The target is a single-stranded DNA-binding protein from Pseudomonadota. Its site is a surface of strands and loops where hydrophobic side chains lie among charged ones, and the binder is a 125-residue nanobody.

Target sequence: MLKVSIIDGHHQPQSRNTQKGVRYFQNAYVDLGGAYPQHIELPIKAPSEAHPIGDYNVSISSFQVGRYKNLELNPFELSLDPASKAKAQ

Starting nanobody: QVQLVESGGGLVQAGGSLRLSCAASGSDSPMSNMGWYRQAPGKQRELVAAININGNTAYADSVKGRFTISRGNAKNTVYLQMNSLSVEDTAVYYCAAIEMNILGLVTPEEYYDYWGQGTQVTVSS

Modelled complex:
Amino acid sequence: MLKVSIIDGHHQPQSRNTQKGVRYFQNAYVDLGGAYPQHIELPIKAPSEAHPIGDYNVSISSFQVGRYKNLELNPFELSLDPASKAKAQ
Amino acid sequence: QVQLVESGGGLVQAGGSLRLSCAASGSDSPMSNMGWYRQAPGKQRELVAAININGNTAYADSVKGRFTISRGNAKNTVYLQMNSLSVEDTAVYYCAAIEMNILGLVTPEEYYDYWGQGTQVTVSS
């Protein structure tokens, strides 16, 4: 499973002005099996949609079978499941 | 604001080659994903090739083996080497980019932040 972490001190919603308007994101860190996590900018639809601090798994629902019968991920439509139910509550 | 400027378009005979360049300016950070799209008259714009910040690439089936996308050392320039051109490759070619370091290889067209003005490629038979 792809683990994504939202880390205290780095979790605040961010914004960037673009040609298509304002984009919102959170800094997040993904474990790809290497020596240390990789930084990503996780798209969110609004500051109110920011994920709480914690560890998450990328939901299976975030994947789809593409036109070549391959598994595809849309990075703008990610669904994250909390890794610990105690943190989610 | 970020501006994308394409260059290298022109007229070429079938079987010939062209190299397109796209430079992003006005950003303090490298573009994460960059790509080339093309639009022939009366047709929908279509993906040609894409490259992410790690150098991973994707190509449309119609150009595999003939076109090569690559990035410059500063990662704010992208190139498209087009070999074995045919009249079917005639189109306006657009560069597209996103600053956001997203999880993924290919950015859906609607999520690119910046687009260039386009450069015409015309292949004569």

Numbering is sequential along each chain, with no antibody scheme. The starting nanobody engages mainly through its CDR3 loop, which runs along target H39 to P43, covers target L73, P75 and F76, and reaches target R16 and R23. All structures and outcomes here are computed predictions, not measurements. Each variant is built on the template, the best design so far.

## Variant 1

With the CDR3 swaps I102L, Y111F and Y112A, the nanobody is predicted to bind about the same. Leucine keeps isoleucine's contacts with target P43, P75 and F76. Hydrogen bonds from position 111 to target E77 and from 112 to target K20 disappear, which suggests that neither is essential. The template stays.

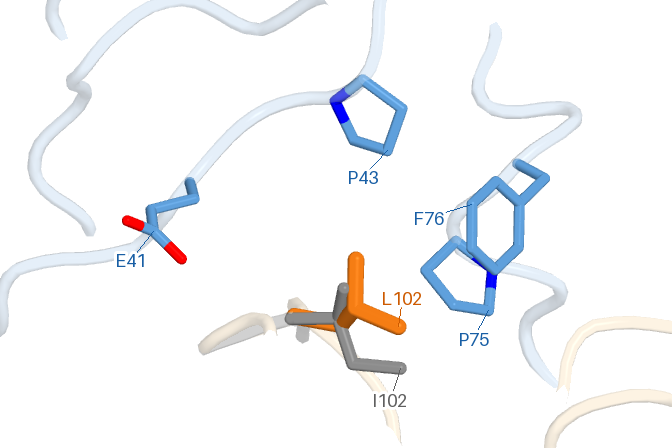
I102L beside target E41, P43, P75 and F76, with the old side chain gray, the new one orange and target residues blue. Each close-up shows one of several predicted models, with close polar atoms joined by dashes; only those that persist from model to model count as bonds in the text.

## Variant 2

After M100V, N101Y and I102R in CDR3, predicted affinity is lower, and no reliable pose emerges. In the template, this stretch hydrogen-bonds to target H39 and E41 and rests against target F25, P43 and F76. Shortening, enlarging and charging three consecutive side chains could each upset that fit.

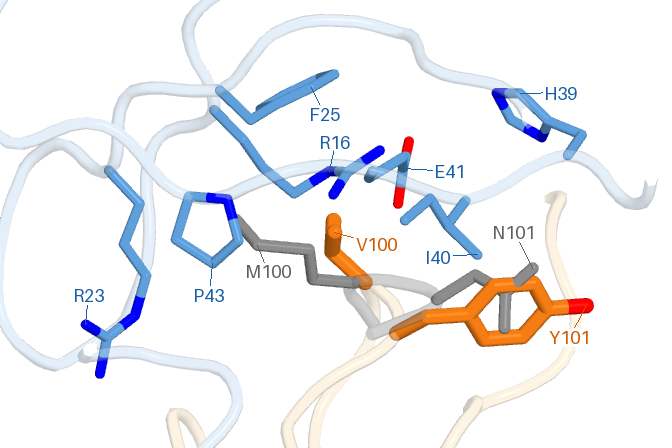
N101Y and M100V laid onto the template's pose, near target R23, F25, H39 and E41.

## Variant 3

N56R in CDR2, with I102V and P108D in CDR3, seems to help predicted binding. The smaller valine still reaches target P43, P75 and F76, while neither new charged residue makes a steady contact. The contacts do not explain the gain. All three swaps enter the template.

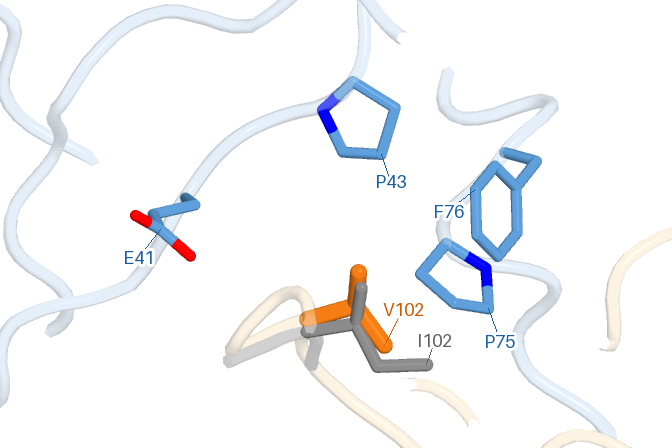
I102V among target P43, P75 and F76.

## Variant 4

The CDR3 variant M100R with L105H is predicted to bind far worse and cannot be placed with confidence. Binder M100 lies against target R23, F25, E41 and P43, whereas binder L105 only grazes target L73. A positive charge beside target R23 is a plausible cause, though the swaps are not separated.

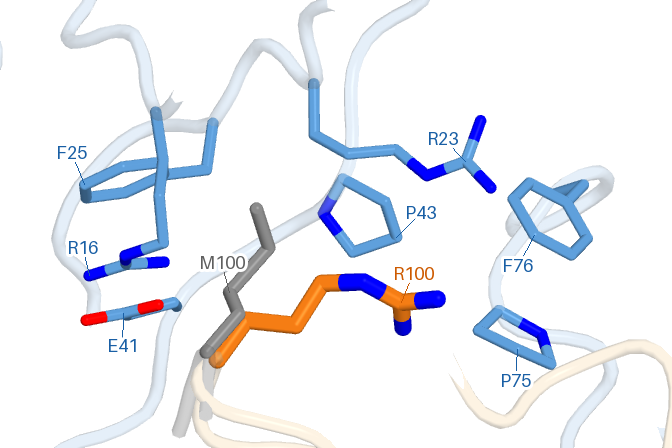
M100R with target R23, F25, E41 and P43.

## Variant 5

After M100F, Y111V and D113L in CDR3, predicted affinity is far lower and the pose uncertain. Leucine cannot keep the salt bridge from binder D113 to target R23. A rigid ring may also fit poorly where methionine bends, and valine has less reach than tyrosine toward target F76.

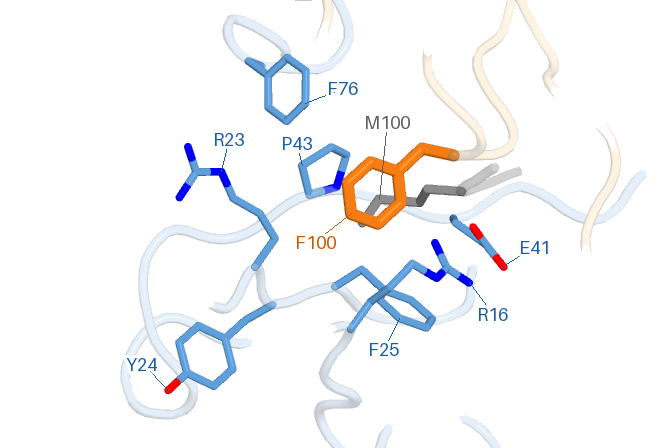
M100F with target R23, F25, P43 and F76.

## Variant 6

S29H in CDR1, with V106T and D108G in CDR3, appears to improve predicted binding. Threonine keeps valine's contact with target P75, while histidine brushes target R16 and glycine target R67. Elsewhere, binder L47, R56 and A58 gain contacts with target Y68, L71 and N70, respectively, so the nanobody may settle differently. All three swaps carry forward.

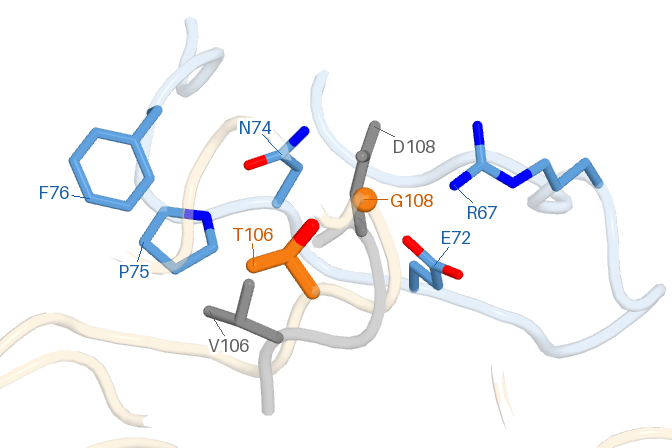
V106T and D108G near target R67, E72 and P75.

## Variant 7

The variant with N52T in CDR2 and N101V and Y111D in CDR3 is expected to bind far worse, and has no dependable pose. Valine cannot reproduce the side-chain hydrogen bond from binder N101 to the backbone of target H39, and aspartate would bring a like charge toward target E77. Binder N52 has no steady contact to lose.

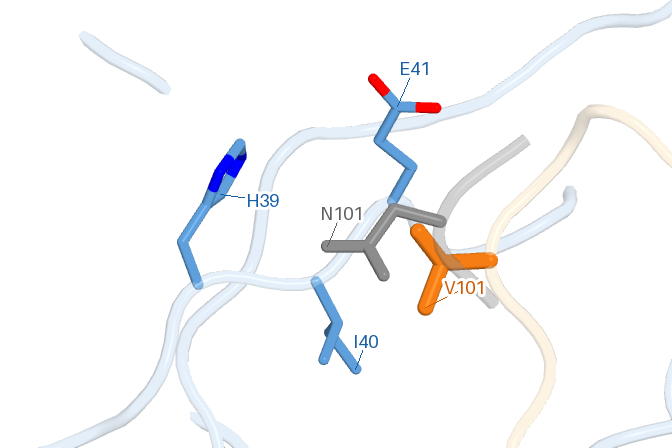
N101V beside target H39, I40 and E41.

## Variant 8

After N101F and E109Y in CDR3, computed affinity falls sharply and the placement is unreliable. Binder E109 only skims target K20 and R67, so suspicion rests on position 101, where a bulky ring replaces the amide bonded to target H39.

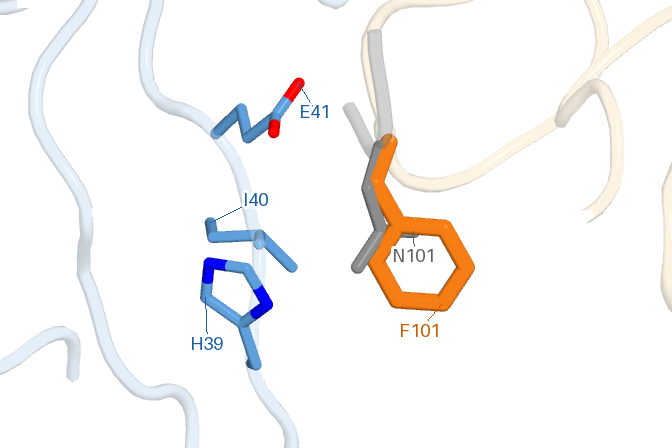
N101F beside target H39, I40 and E41.

## Variant 9

R56I in CDR2, with N101V and T107P in CDR3, seems to hurt predicted binding badly, leaving no trustworthy pose. The three original residues hydrogen-bond to target L71, H39 and E72, respectively. None of the new side chains can do so, and any of these losses may matter.

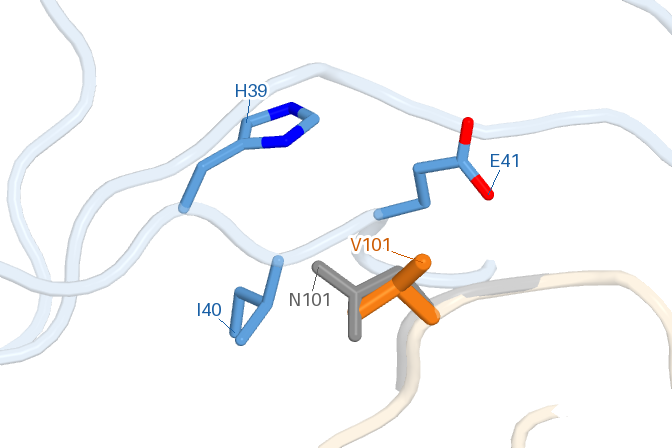
N101V with target H39 to E41.

## Variant 10

With P30V in CDR1 and Y59N in CDR2, the nanobody is predicted to bind far better. Neither new residue touches the target steadily, and position 59 loses a backbone hydrogen bond to target N70. However, binder H29 and the backbone of binder E99 now hydrogen-bond to target R16. Removing proline may free the neighboring histidine, although neither swap is tested alone. Both join the template.

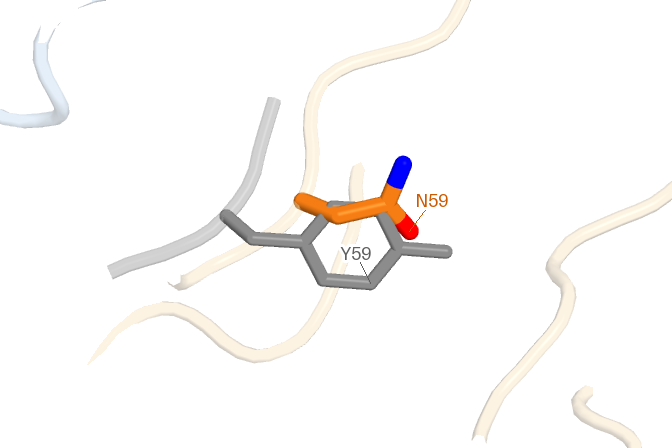
Y59N, with no target residue close enough to draw.

## Variant 11

After H29D in CDR1 and E110Y in CDR3, predicted affinity is lower. Aspartate replaces histidine's hydrogen bond to target R16 with a salt bridge. Tyrosine gives up glutamate's salt bridge to target R67 and makes a backbone hydrogen bond to target K20. The new ion pair apparently fails to offset what is lost.

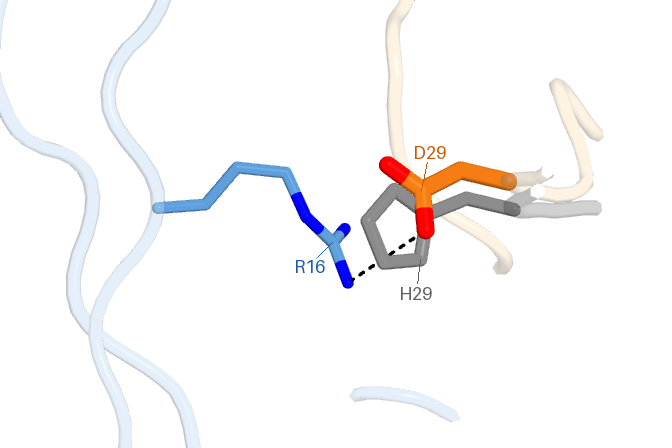
H29D beside target R16.

## Variant 12

T57V and N59Q in CDR2, with Y111K in CDR3, seem neutral for predicted binding. The CDR2 positions hardly meet the target. Lysine loses tyrosine's contacts with target N74, but keeps the backbone hydrogen bond to target R23 and lies against target F76, perhaps using its long hydrocarbon stem in place of the ring. The template stays.

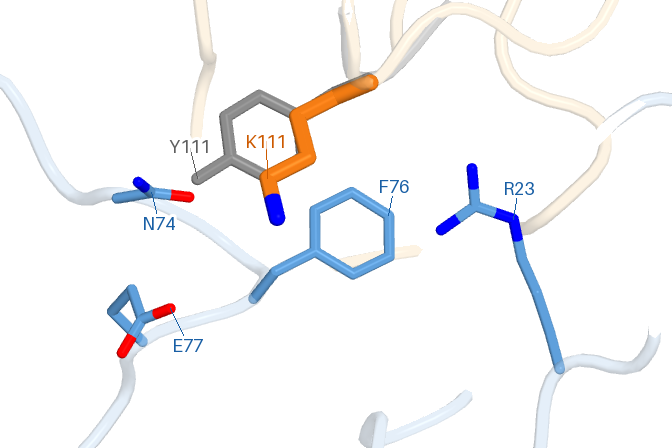
Y111K with target R23, N74, F76 and E77.

## Variant 13

The CDR3 variant with T106G, T107H and G108E is predicted to bind far worse. Glycine nearly abandons threonine's contact with target P75. Histidine still hydrogen-bonds to target E72 but no longer meets target Y68, and position 108 remains marginal. Looser packing along this stretch is a likely explanation.

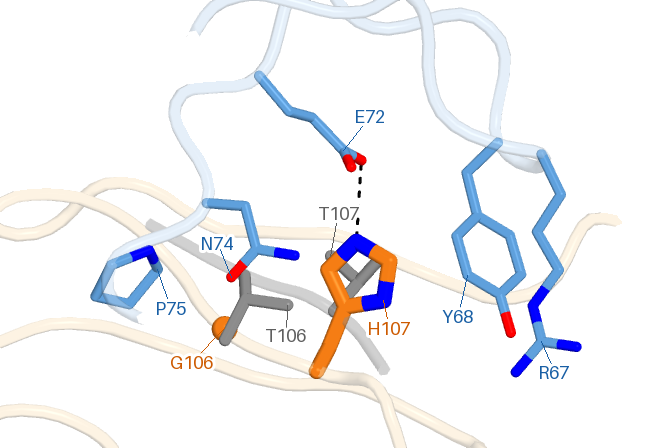
T107H and T106G near target Y68, E72 and P75.

## Variant 14

After N33G in CDR1 and I98V and T106A in CDR3, modelled affinity is much lower. Valine still meets target F76, alanine touches target P75 and F76, and glycine loses only a glancing contact with target P75. Three smaller side chains may support the loops less well, but the contacts alone do not explain so large a drop.

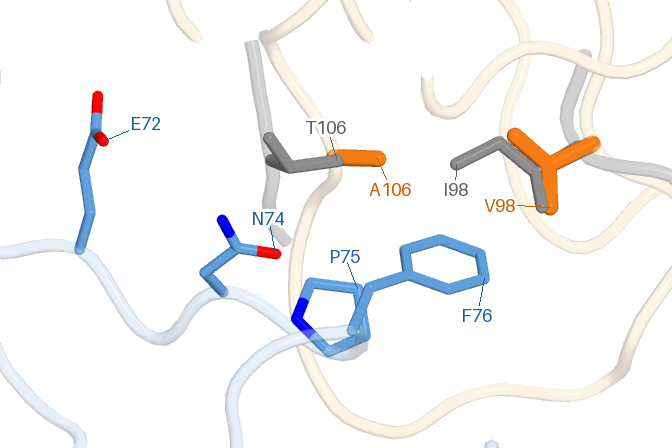
T106A and I98V near target P75 and F76.

## Variant 15

H29S and V30I in CDR1 appear to leave predicted binding about the same. Serine loses histidine's packing against target R16 but preserves a hydrogen bond to it, so a small polar residue may suffice. Binder position 30 still makes no steady contact. The template stays.

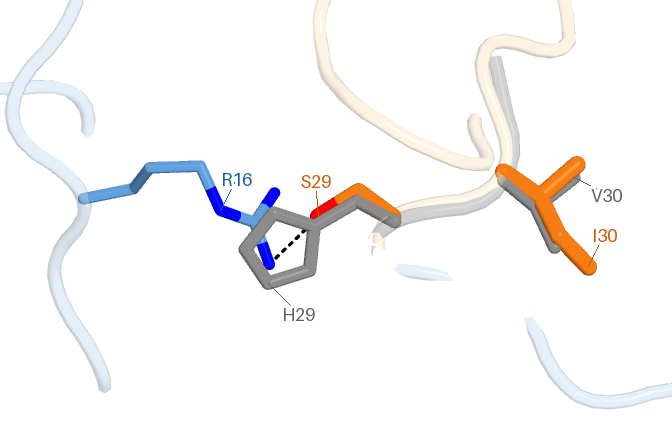
H29S and V30I with target R16.

## Variant 16

The variant with H29P in CDR1, N54T in CDR2 and V102L in CDR3 is expected to bind far worse. Proline loses both interactions with target R16, threonine loses faint contacts with target L32 and Q38, and leucine adds one with target F76. Since variant 1 tolerates leucine here, proline is the likelier cause.

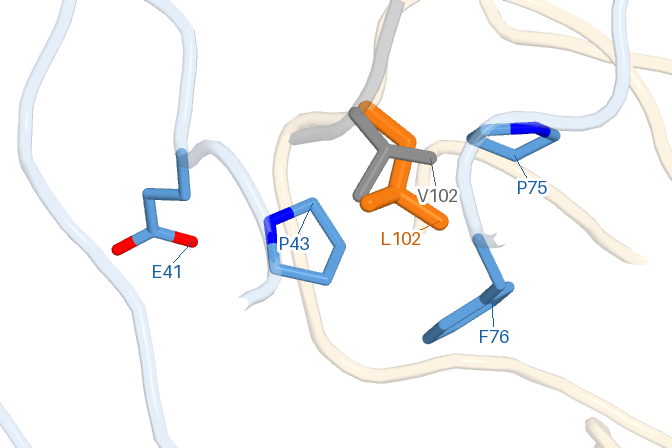
V102L among target P43, P75 and F76.

## Variant 17

After E99Q, E109Y and E110W in CDR3, predicted affinity drops steeply and no convincing pose remains. In the template, binder E99 lies against target R16 and binder E110 forms a salt bridge with target R67. Removing three negative charges probably weakens the match to these basic residues, and the added bulk may contribute.

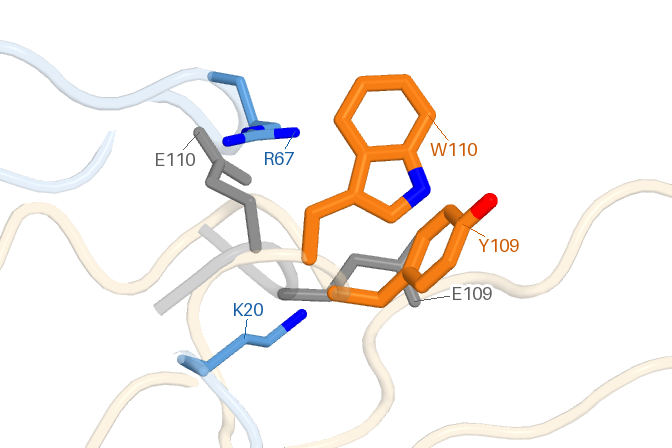
E110W and E109Y laid onto the template's pose, near target K20 and R67.

## Variant 18

H29F in CDR1, with T106V and T107V in CDR3, seems to weaken predicted binding greatly. Phenylalanine only grazes target R16. Binder V106 meets target P75 and F76, but binder V107 loses threonine's hold on target Y68 and E72. Valine nearly matches threonine in shape, so the missing hydroxyl at 107 may be part of the cost.

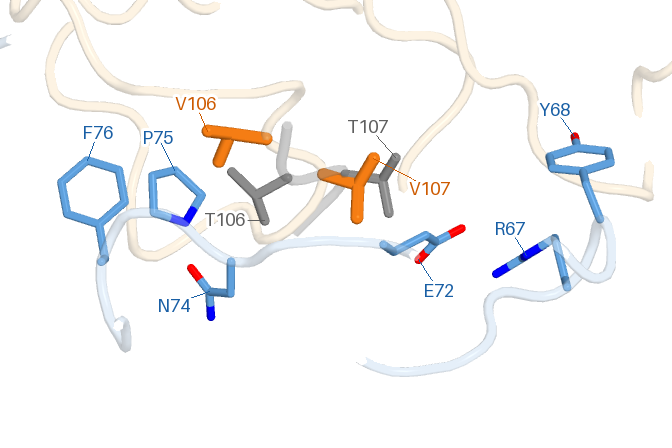
T107V and T106V near target Y68, E72, P75 and F76.

## Variant 19

With H29S in CDR1 and I98T and T106V in CDR3, the nanobody is predicted to bind far worse. Position 98 loses target F76, position 106 shifts from target P75 to F76, and serine this time makes no steady contact with target R16. Weaker hydrophobic packing at 98 and the release of that arginine may both contribute.

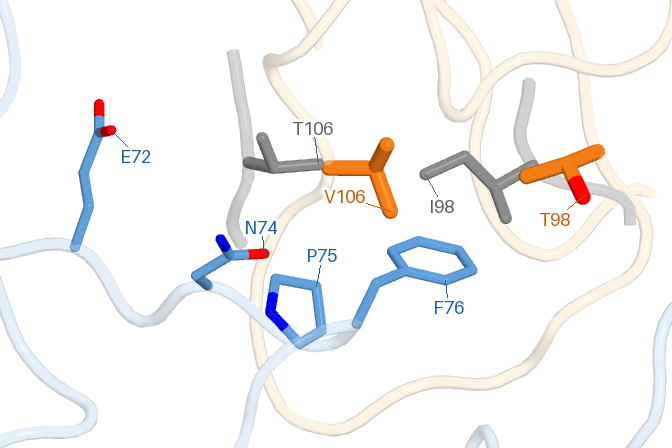
T106V and I98T near target P75 and F76.

## What the target asks of a binder

The best design is variant 10, predicted to bind far better than the start. It carries S29H, P30V, N56R, Y59N, I102V, V106T and P108G.

Final nanobody: QVQLVESGGGLVQAGGSLRLSCAASGSDHVMSNMGWYRQAPGKQRELVAAININGRTANADSVKGRFTISRGNAKNTVYLQMNSLSVEDTAVYYCAAIEMNVLGLTTGEEYYDYWGQGTQVTVSS

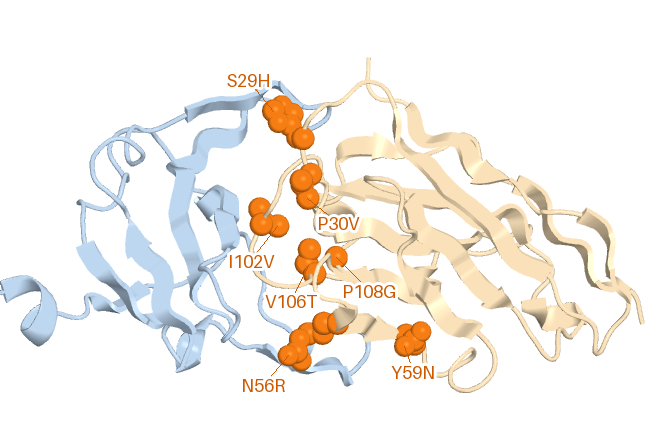
The final complex, with the target pale blue, the binder pale orange and side chains that differ from the start as orange spheres.

Every variant combines swaps, so preferences at single positions remain inferences. The predictions favor a hydrophobic CDR3 core: I98 against target F76, flexible M100 against target R23 and F25, an aliphatic residue at 102 against target P43 and P75, and L103 against target V30, I40, L73 and L78. Within that core they favor asparagine at 101, bonded to the target strand at H39 and E41.

Around it, they favor threonines at 106 and 107 for target P75 and E72, acidic residues at 110 and 113 for target R67 and R23, and a hydrogen-bonding side chain at 29 for target R16, followed by valine or isoleucine. Binder position 111 accepts tyrosine, phenylalanine or lysine. The predictions argue against replacing binder M100 or N101, trimming positions 98 and 106, or exchanging the polar anchors for hydrophobic residues.